# Mutating a nanobody against an AhpD family protein

The target is an alkylhydroperoxidase AhpD family core domain protein from Desulfitobacteriaceae.

Target sequence: MPNVELLSEDSVSPEVQEIFAQLKEKHGEIPAPFRAMAHHPKYLKLVLNKMETVMGSDVLDLPTKLAIAFAVSTLNKCDFCISMYAKQLHGVGFTEQQLIEILAVIDFVTAMNHFNNGMLVKPE

Starting nanobody, numbered sequentially along the chain: EVQLQASGGGLVQAGGSLRLSCAASRSILSPYISGWYRQAPGKQRELVASIWKRNKTYYPDSVKGRFAISRDNAENTVYLQMNSLKPEDTAVYYCNTFTWAFADFWGQGTQVTVSS

Folding the sequences together gives this model.
Amino acid sequence: MPNVELLSEDSVSPEVQEIFAQLKEKHGEIPAPFRAMAHHPKYLKLVLNKMETVMGSDVLDLPTKLAIAFAVSTLNKCDFCISMYAKQLHGVGFTEQQLIEILAVIDFVTAMNHFNNGMLVKPE
Amino acid sequence: EVQLQASGGGLVQAGGSLRLSCAASRSILSPYISGWYRQAPGKQRELVASIWKRNKTYYPDSVKGRFAISRDNAENTVYLQMNSLKPEDTAVYYCNTFTWAFADFWGQGTQVTVSS
Repeated sequence: MPNVELLSEDSVSPEVQEIFAQLKEKHGEIPAPFRAMAHHPKYLKLVLNKMETVMGSDVLDLPTKLAIAFAVSTLNKCDFCISMYAKQLHGVGFTEQQLIEILAVIDFVTAMNHFNNGMLVKPE
Repeated sequence: EVQLQASGGGLVQAGGSLRLSCAASRSILSPYISGWYRQAPGKQRELVASIWKRNKTYYPDSVKGRFAISRDNAENTVYLQMNSLKPEDTAVYYCNTFTWAFADFWGQGTQVTVSS
């Protein structure tokens, strides 16, 4: 159960109603994280602007951003995010073998991190 | 709730062409990734074309050069032009659209049958 009510269009202030109307017009639905954030409208607006800037930018191509997002989500153990980014990686042409290779890279690098941290190995 | 509707399938002879359309039940102004998938009986659903920002596209080798995906943002419609069709292209074709990282929508399929 979420720690706060996931607000719906029917239960929000006029300010949030306009934000939700724009989200629904633009994206067809109001995702659950934004329904939770709607208890704090100023913060919700900041998050929406950040998302537009970061995911809308062309400085890194979308497949690269999705691989990064998948790796971060895996390490942070966010099941919701892991599932969604894996679907999007498939949607931009990643094969099942390529998804496994992403996890193999995560596994290898994490193991080296544990070794270096455990033995206090430092760059010279 | 937004639903996608795929249409334009049918029976066609090998070497022929079809154009599939995927329309949303209502307007979605910022599609993130849109794609076409197909599923033949007894096989897994496979991606055959996708399109995202700046009209970047992906095609697997099995259809590259024969299929073309396009998007009409004004009509909220995604198209799949299928040329030089082969019997192995026979499948139910589905369309899909992601909006941001949090939401995806799938359409009902349309049957494409390619006879020799």

Every structure and effect described here is a computed prediction, not a measurement.

## Mutant 1

What follows from changing the nanobody's W to I at position 52 (CDR2), A to Y at 101 and F to K at 102 (both CDR3)?

Prediction: The mutant scores far below the parent sequence and has no reliable pose. In the parent, W52 lies against target L62, P63 and V92, and F102 against target P31, F34, M51 and F80. Shrinking one and charging the other may disrupt both hydrophobic patches.

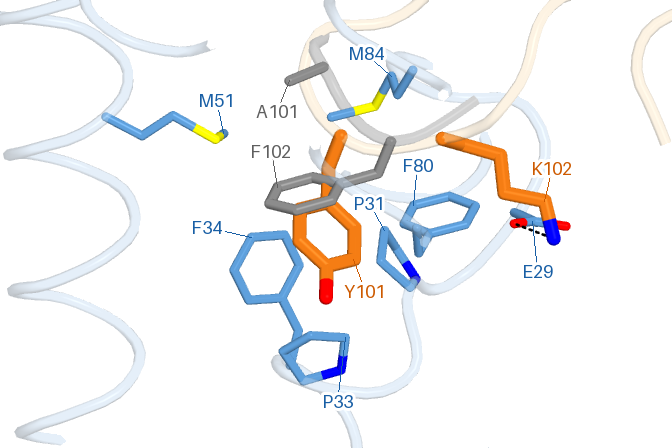
F to K at 102 and A to Y at 101 near target P31, F34 and M51, with old side chains gray, new ones orange and target residues blue. Each close-up shows one of several predicted models, with close polar atoms joined by dashes; the text goes by what most predictions agree on, which may be fewer bonds.

## Mutant 2

What about L to R at position 29, I to K at 33 (both CDR1) and T to S at 99 (CDR3)?

Prediction: Binding is predicted to be much worse, with no dependable pose. The parent's L29 meets target E25, T99 meets target H27, and I33 nestles against target L62, Q88 and V92. Lysine's charge may suit that last, largely nonpolar site poorly.

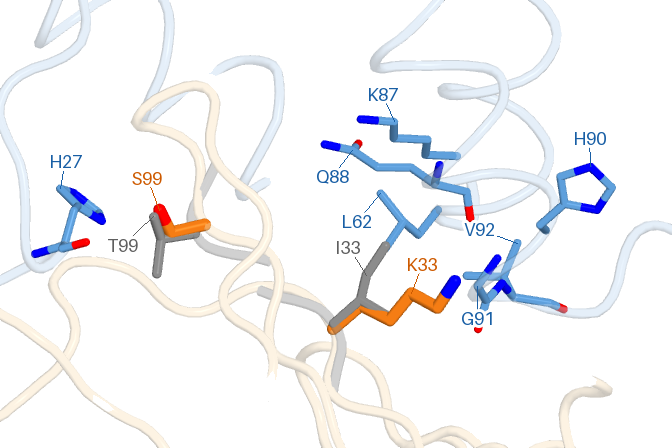
I to K at 33 and T to S at 99, overlaid on the parent's pose near target H27, L62 and V92.

## Mutant 3

How do R to K at position 54, Y to F at 58 (both CDR2) and W to R at 100 (CDR3) fare?

Prediction: Predicted affinity increases, and this becomes the parent sequence. K54 and F58 preserve their predecessors' contacts. Where W100 touched target H27, L48 and M51, R100 runs along M51 and M55 to form a salt bridge with E52, a plausible source of the gain.

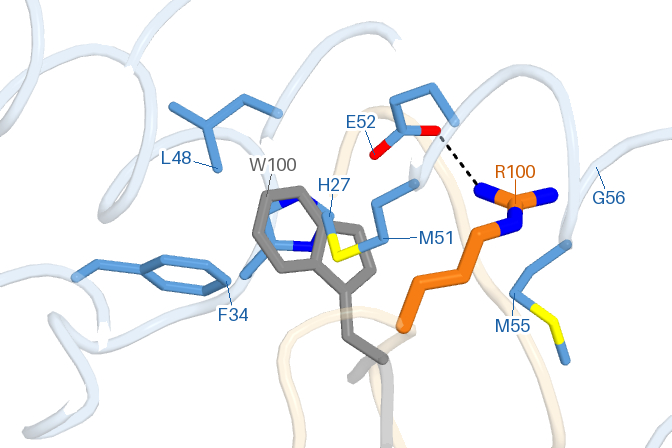
W to R at 100 beside target M51, E52 and M55.

## Mutant 4

What comes of I to L at position 33 (CDR1) with A to G at 103 (CDR3)?

Prediction: The pair outperforms the parent in silico and is carried forward. L33 trades target L62 for G91 while keeping Q88 and V92, and G103 only grazes target E29. Nanobody W52 and K56 gain polar bonds to target D61, perhaps outweighing K54's lost salt bridge with target D58.

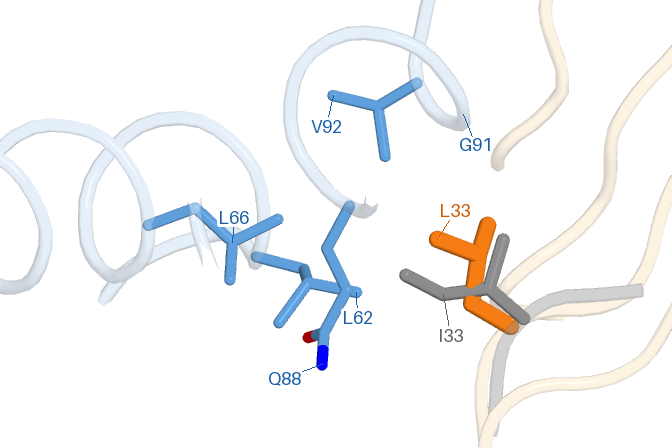
I to L at 33 among target Q88, G91 and V92.

## Mutant 5

What is the effect of S to T at position 50 (CDR2) and F to V at 98 (CDR3)?

Prediction: These mutations are predicted to diminish binding sharply. T50 retains the hydrogen bond to the backbone of target G91. F98 spanned target K87 and Q88, but V98 reaches only Q88, suggesting that valine covers too little surface.

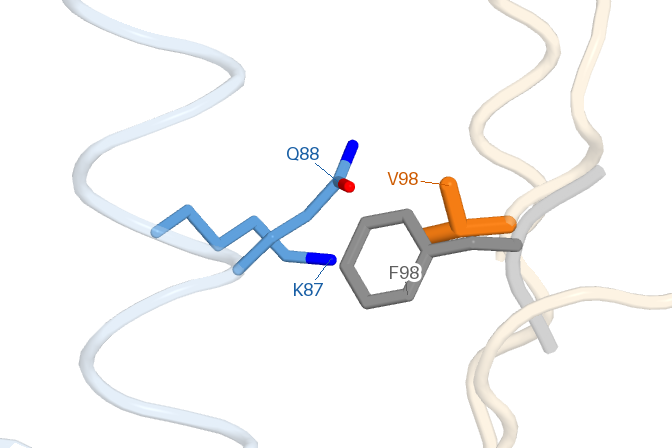
F to V at 98 beside target K87 and Q88.

## Mutant 6

What happens with Y to S at position 32 (CDR1), K to G at 53 (CDR2) and F to G at 102 (CDR3)?

Prediction: The mutant scores about level with the parent, which stays. Y32's contacts with target L62 and Q88 vanish, as does K53's salt bridge with target D58, and G102 keeps only a trace of F102's contact with target F80 and M84. These side chains appear dispensable.

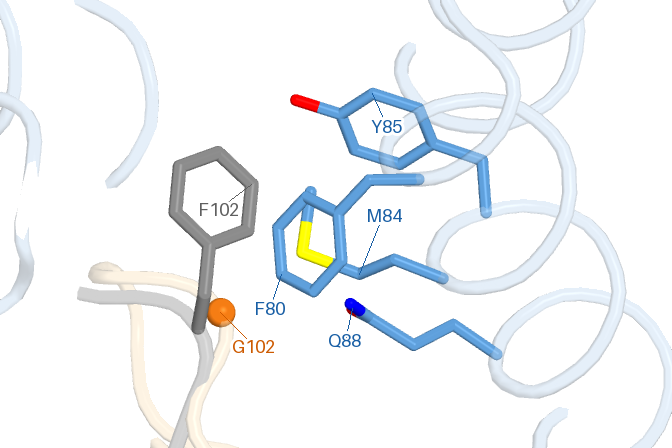
F to G at 102 near target F80 and M84.

## Mutant 7

How about I to M at position 28 (CDR1) and R to K at 100 (CDR3)?

Prediction: Predicted affinity is essentially unchanged, so the parent remains. M28 merely brushes target E25 and K26. K100 reproduces arginine's salt bridge with target E52 and its contacts with M51 and M55, so either long, positive side chain seems to serve.

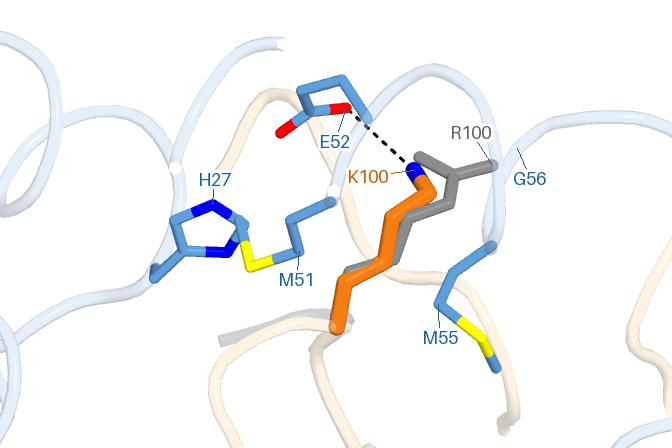
R to K at 100 beside target M51, E52 and M55.

## Mutant 8

What results from L to M at position 33 (CDR1), K to V at 56 (CDR2) and F to H at 98 (CDR3)?

Prediction: The mutant badly underperforms the parent in silico, with no trustworthy pose. Valine cannot replace K56's salt bridge with target D61. The other mutations may disturb how L33 and F98 fit around target Q88.

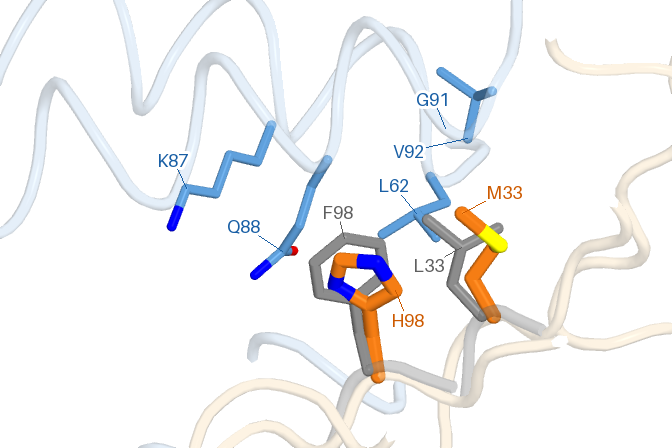
L to M at 33 and F to H at 98, overlaid on the parent's pose near target K87, Q88 and V92.

## Mutant 9

How does Y to W at position 32 (CDR1) combine with K to P at 53 (CDR2)?

Prediction: Binding is predicted to be about the same, and neither mutation is kept. W32 still hydrogen-bonds to target Q88 and also reaches M55. P53 gives up the salt bridge with target D58, but nanobody K54 takes it over, possibly compensating.

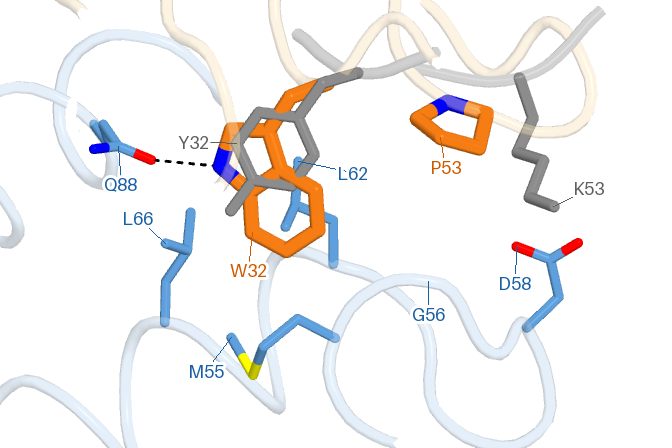
Y to W at 32 and K to P at 53 near target M55, D58, L62 and Q88.

## Mutant 10

What about L to F at position 33 (CDR1), W to E at 52 (CDR2) and F to D at 102 (CDR3)?

Prediction: Predicted affinity decreases steeply, and the pose is uncertain. Two acids replace rings that rested on nonpolar target surface. E52 on the nanobody may also repel target D61, W52's hydrogen-bond partner, while F33 may crowd leucine's site.

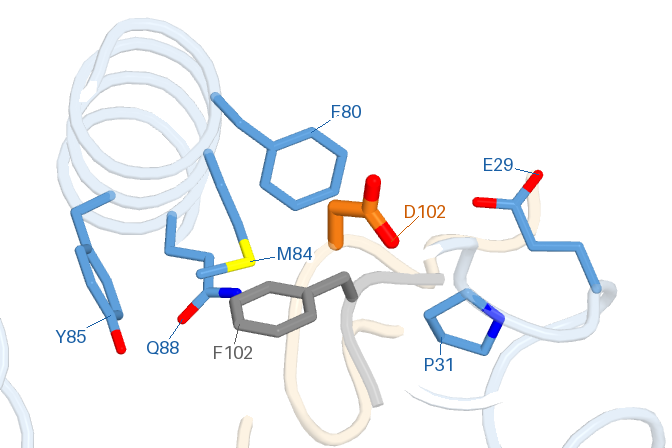
F to D at 102 near target F80 and M84.

## Mutant 11

Within CDR3, what follows from A to R at position 101, D to E at 104 and F to T at 105?

Prediction: The mutant scores well below the parent, and no convincing pose emerges. A101 sits against target H27, P31 and M51, where arginine may not fit. D104's salt bridge with target K87 and F105's contacts with target G28 and E29 could also suffer.

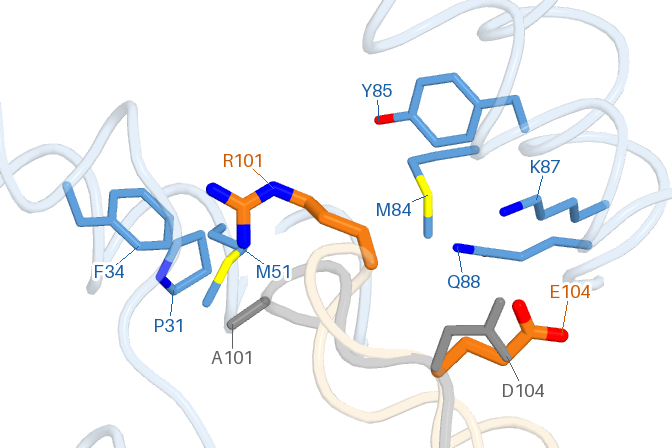
A to R at 101 and D to E at 104, overlaid on the parent's pose near target P31, M51 and K87.

## Mutant 12

What comes of I to V at position 28, Y to G at 32 (both CDR1) and K to S at 56 (CDR2)?

Prediction: The mutant roughly matches the parent in silico and is set aside. V28 shifts from target K26 to H27, G32 leaves the interface, and S56 loses the salt bridge with target D61. New contacts from nanobody R26 and S27 to target E25 may offset the losses.

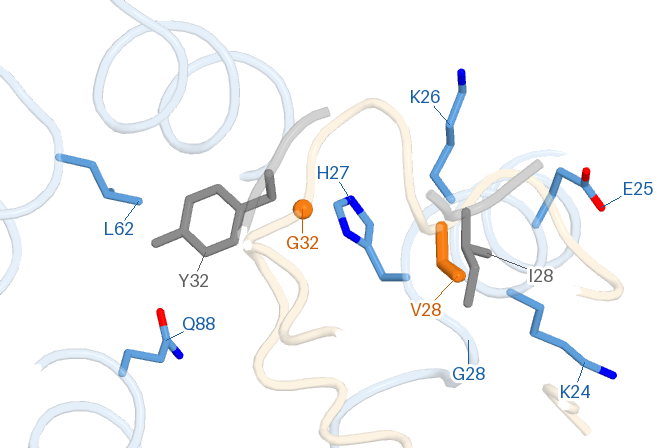
I to V at 28 and Y to G at 32 near target K26, H27, L62 and Q88.

## Mutant 13

How do W to Y at position 52, F to R at 58 (both CDR2) and F to Q at 98 (CDR3) fare?

Prediction: This mutant is predicted to bind worse. Y52 keeps the nonpolar contacts but lacks the hydrogen bond to target D61, and R58 largely loses F58's hold on target V92 and G93. Q98's new hydrogen bonds to the backbone of target K87 and Q88 apparently cannot compensate.

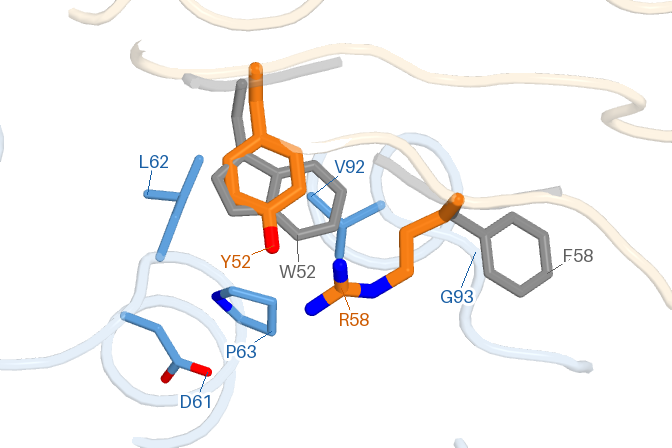
W to Y at 52 and F to R at 58 near target D61, P63 and V92.

## Mutant 14

What happens in CDR3 with F to G at position 102 and F to V at 105?

Prediction: Predicted affinity decreases. V105 loses touch with target G28 and E29, and nanobody D104's salt bridge with target K87 breaks. G102 scarcely reaches the target, but mutant 6 tolerated it, making position 105 the likelier cause.

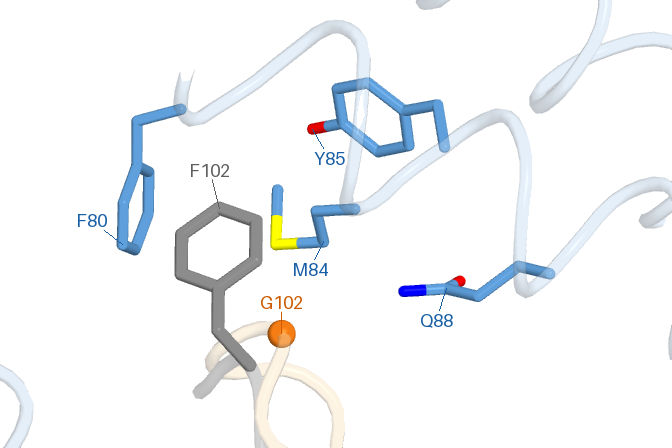
F to G at 102 near target M84 and Q88.

## Mutant 15

Within CDR2, what results from W to L at position 52, K to R at 53 and F to S at 58?

Prediction: The trio is predicted to diminish binding greatly. R53 keeps the salt bridge with target D58 and gains G56. However, L52 loses target D61 and P63, and S58 hardly reaches target V92, suggesting that this patch favors large rings.

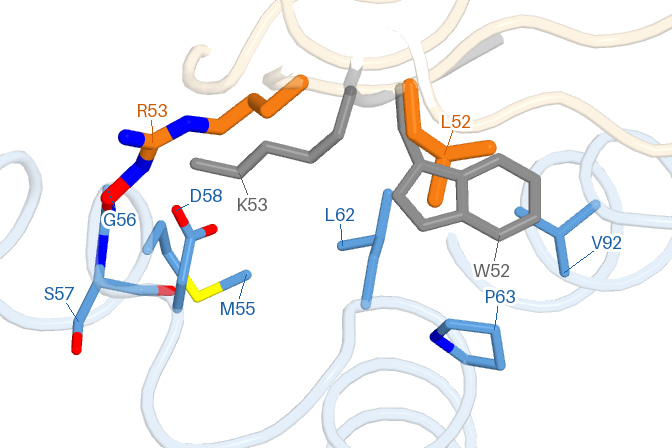
W to L at 52 and K to R at 53 near target G56, D58, L62 and V92.

## Mutant 16

What is the effect of L to T at position 33 (CDR1) with F to A at 98 (CDR3)?

Prediction: The mutant scores far below the parent. T33 only skims target L62 and V92, and A98 makes no lasting contact. Both shorter side chains withdraw from target Q88, probably leaving this part of the interface underfilled.

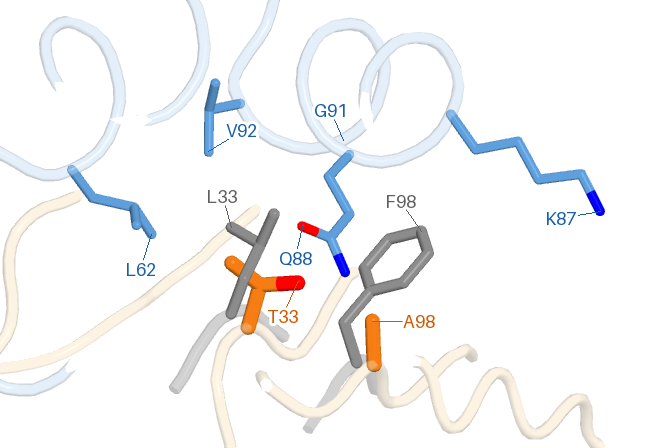
L to T at 33 and F to A at 98 near target K87, Q88 and V92.

## Mutant 17

How about I to H at position 28, S to N at 34 (both CDR1) and F to G at 102 (CDR3)?

Prediction: These mutations are predicted to boost binding, giving a new parent sequence. H28 meets target E25 instead of K26, and nanobody L29 gains target H27. Position 34 stays off the target, and G102 touches it only faintly. The contacts do not clearly explain the gain.

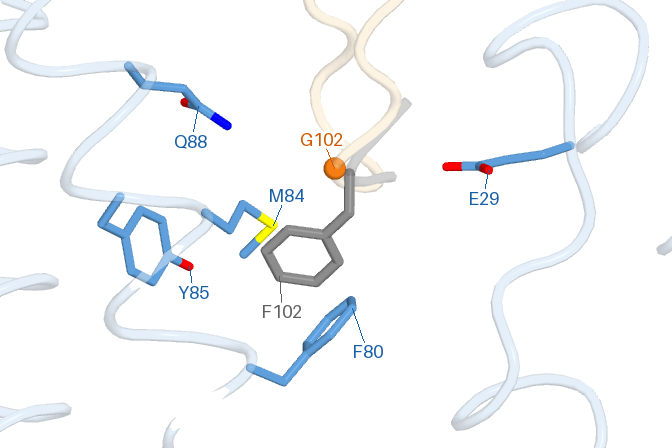
F to G at 102 near target E29, M84 and Q88.

## Mutant 18

What follows from L to V at position 33 (CDR1) and K to R at 54 (CDR2)?

Prediction: The pair underperforms the parent in silico. L33 touches target L62, Q88, G91 and V92, whereas V33 reaches only V92, so valine seems too short. R54 loses the salt bridge with target D58, although nanobody K53 picks it up.

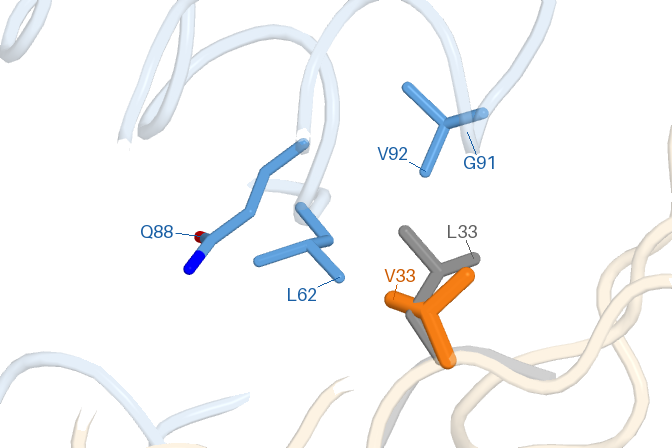
L to V at 33 among target L62, Q88, G91 and V92.

## Mutant 19

What comes of A to I at position 101 and F to G at 105, both in CDR3?

Prediction: Binding is predicted to be much worse. I101 adds target P31 and F34 to its contacts, but G105 abandons target G28 and E29, and nanobody S30 loses its backbone hydrogen bond with target K26. The missing ring may be responsible, though isoleucine's bulk could contribute.

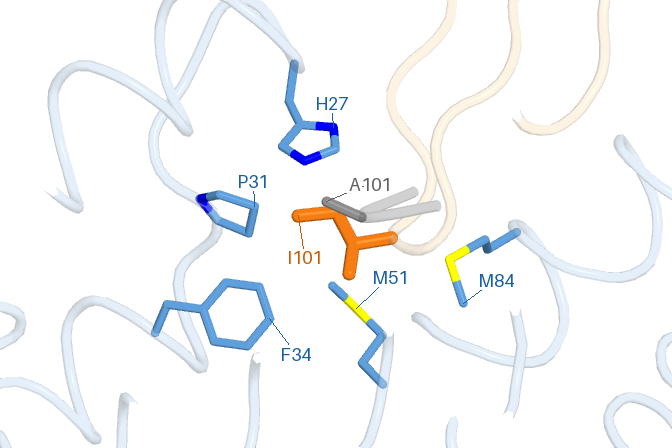
A to I at 101 among target H27, P31, F34 and M51.

## What does this target want from a binder?

Mutant 17 is the best design overall. It retains the mutations of mutants 3 and 4, has a confidently modelled interface, and is predicted to bind far better than the starting nanobody.

Final sequence: EVQLQASGGGLVQAGGSLRLSCAASRSHLSPYLNGWYRQAPGKQRELVASIWKKNKTFYPDSVKGRFAISRDNAENTVYLQMNSLKPEDTAVYYCNTFTRAGGDFWGQGTQVTVSS

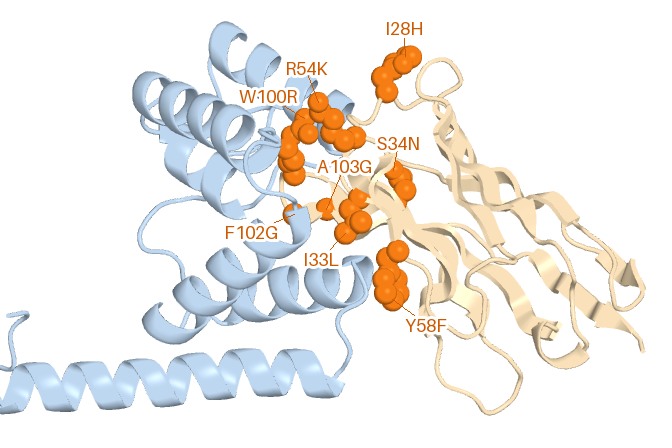
The final complex, with the target pale blue, the nanobody pale orange and side chains that differ from the start as orange spheres.

Mutations always came in groups, so their individual roles are inferred. The predictions favor hydrophobic cover of the target surface around L62, P63 and K87 to G93, supplied by nanobody L33, W52, F98 and an aromatic ring at 58. They also favor F105 against target G28 and E29, and a small residue at 101.

Around these contacts, they favor complementary charges: arginine or lysine at 100 for target E52, a lysine at 53 or 54 for target D58, and D104 for target K87. Nanobody positions 28, 32, 53 and 102 tolerate varied side chains, the last three even glycine.

The predictions argue against shortening or charging the side chain at 33, replacing the rings at 52, 98 or 105, putting a polar, nonaromatic residue at 58, and adding bulk at 101.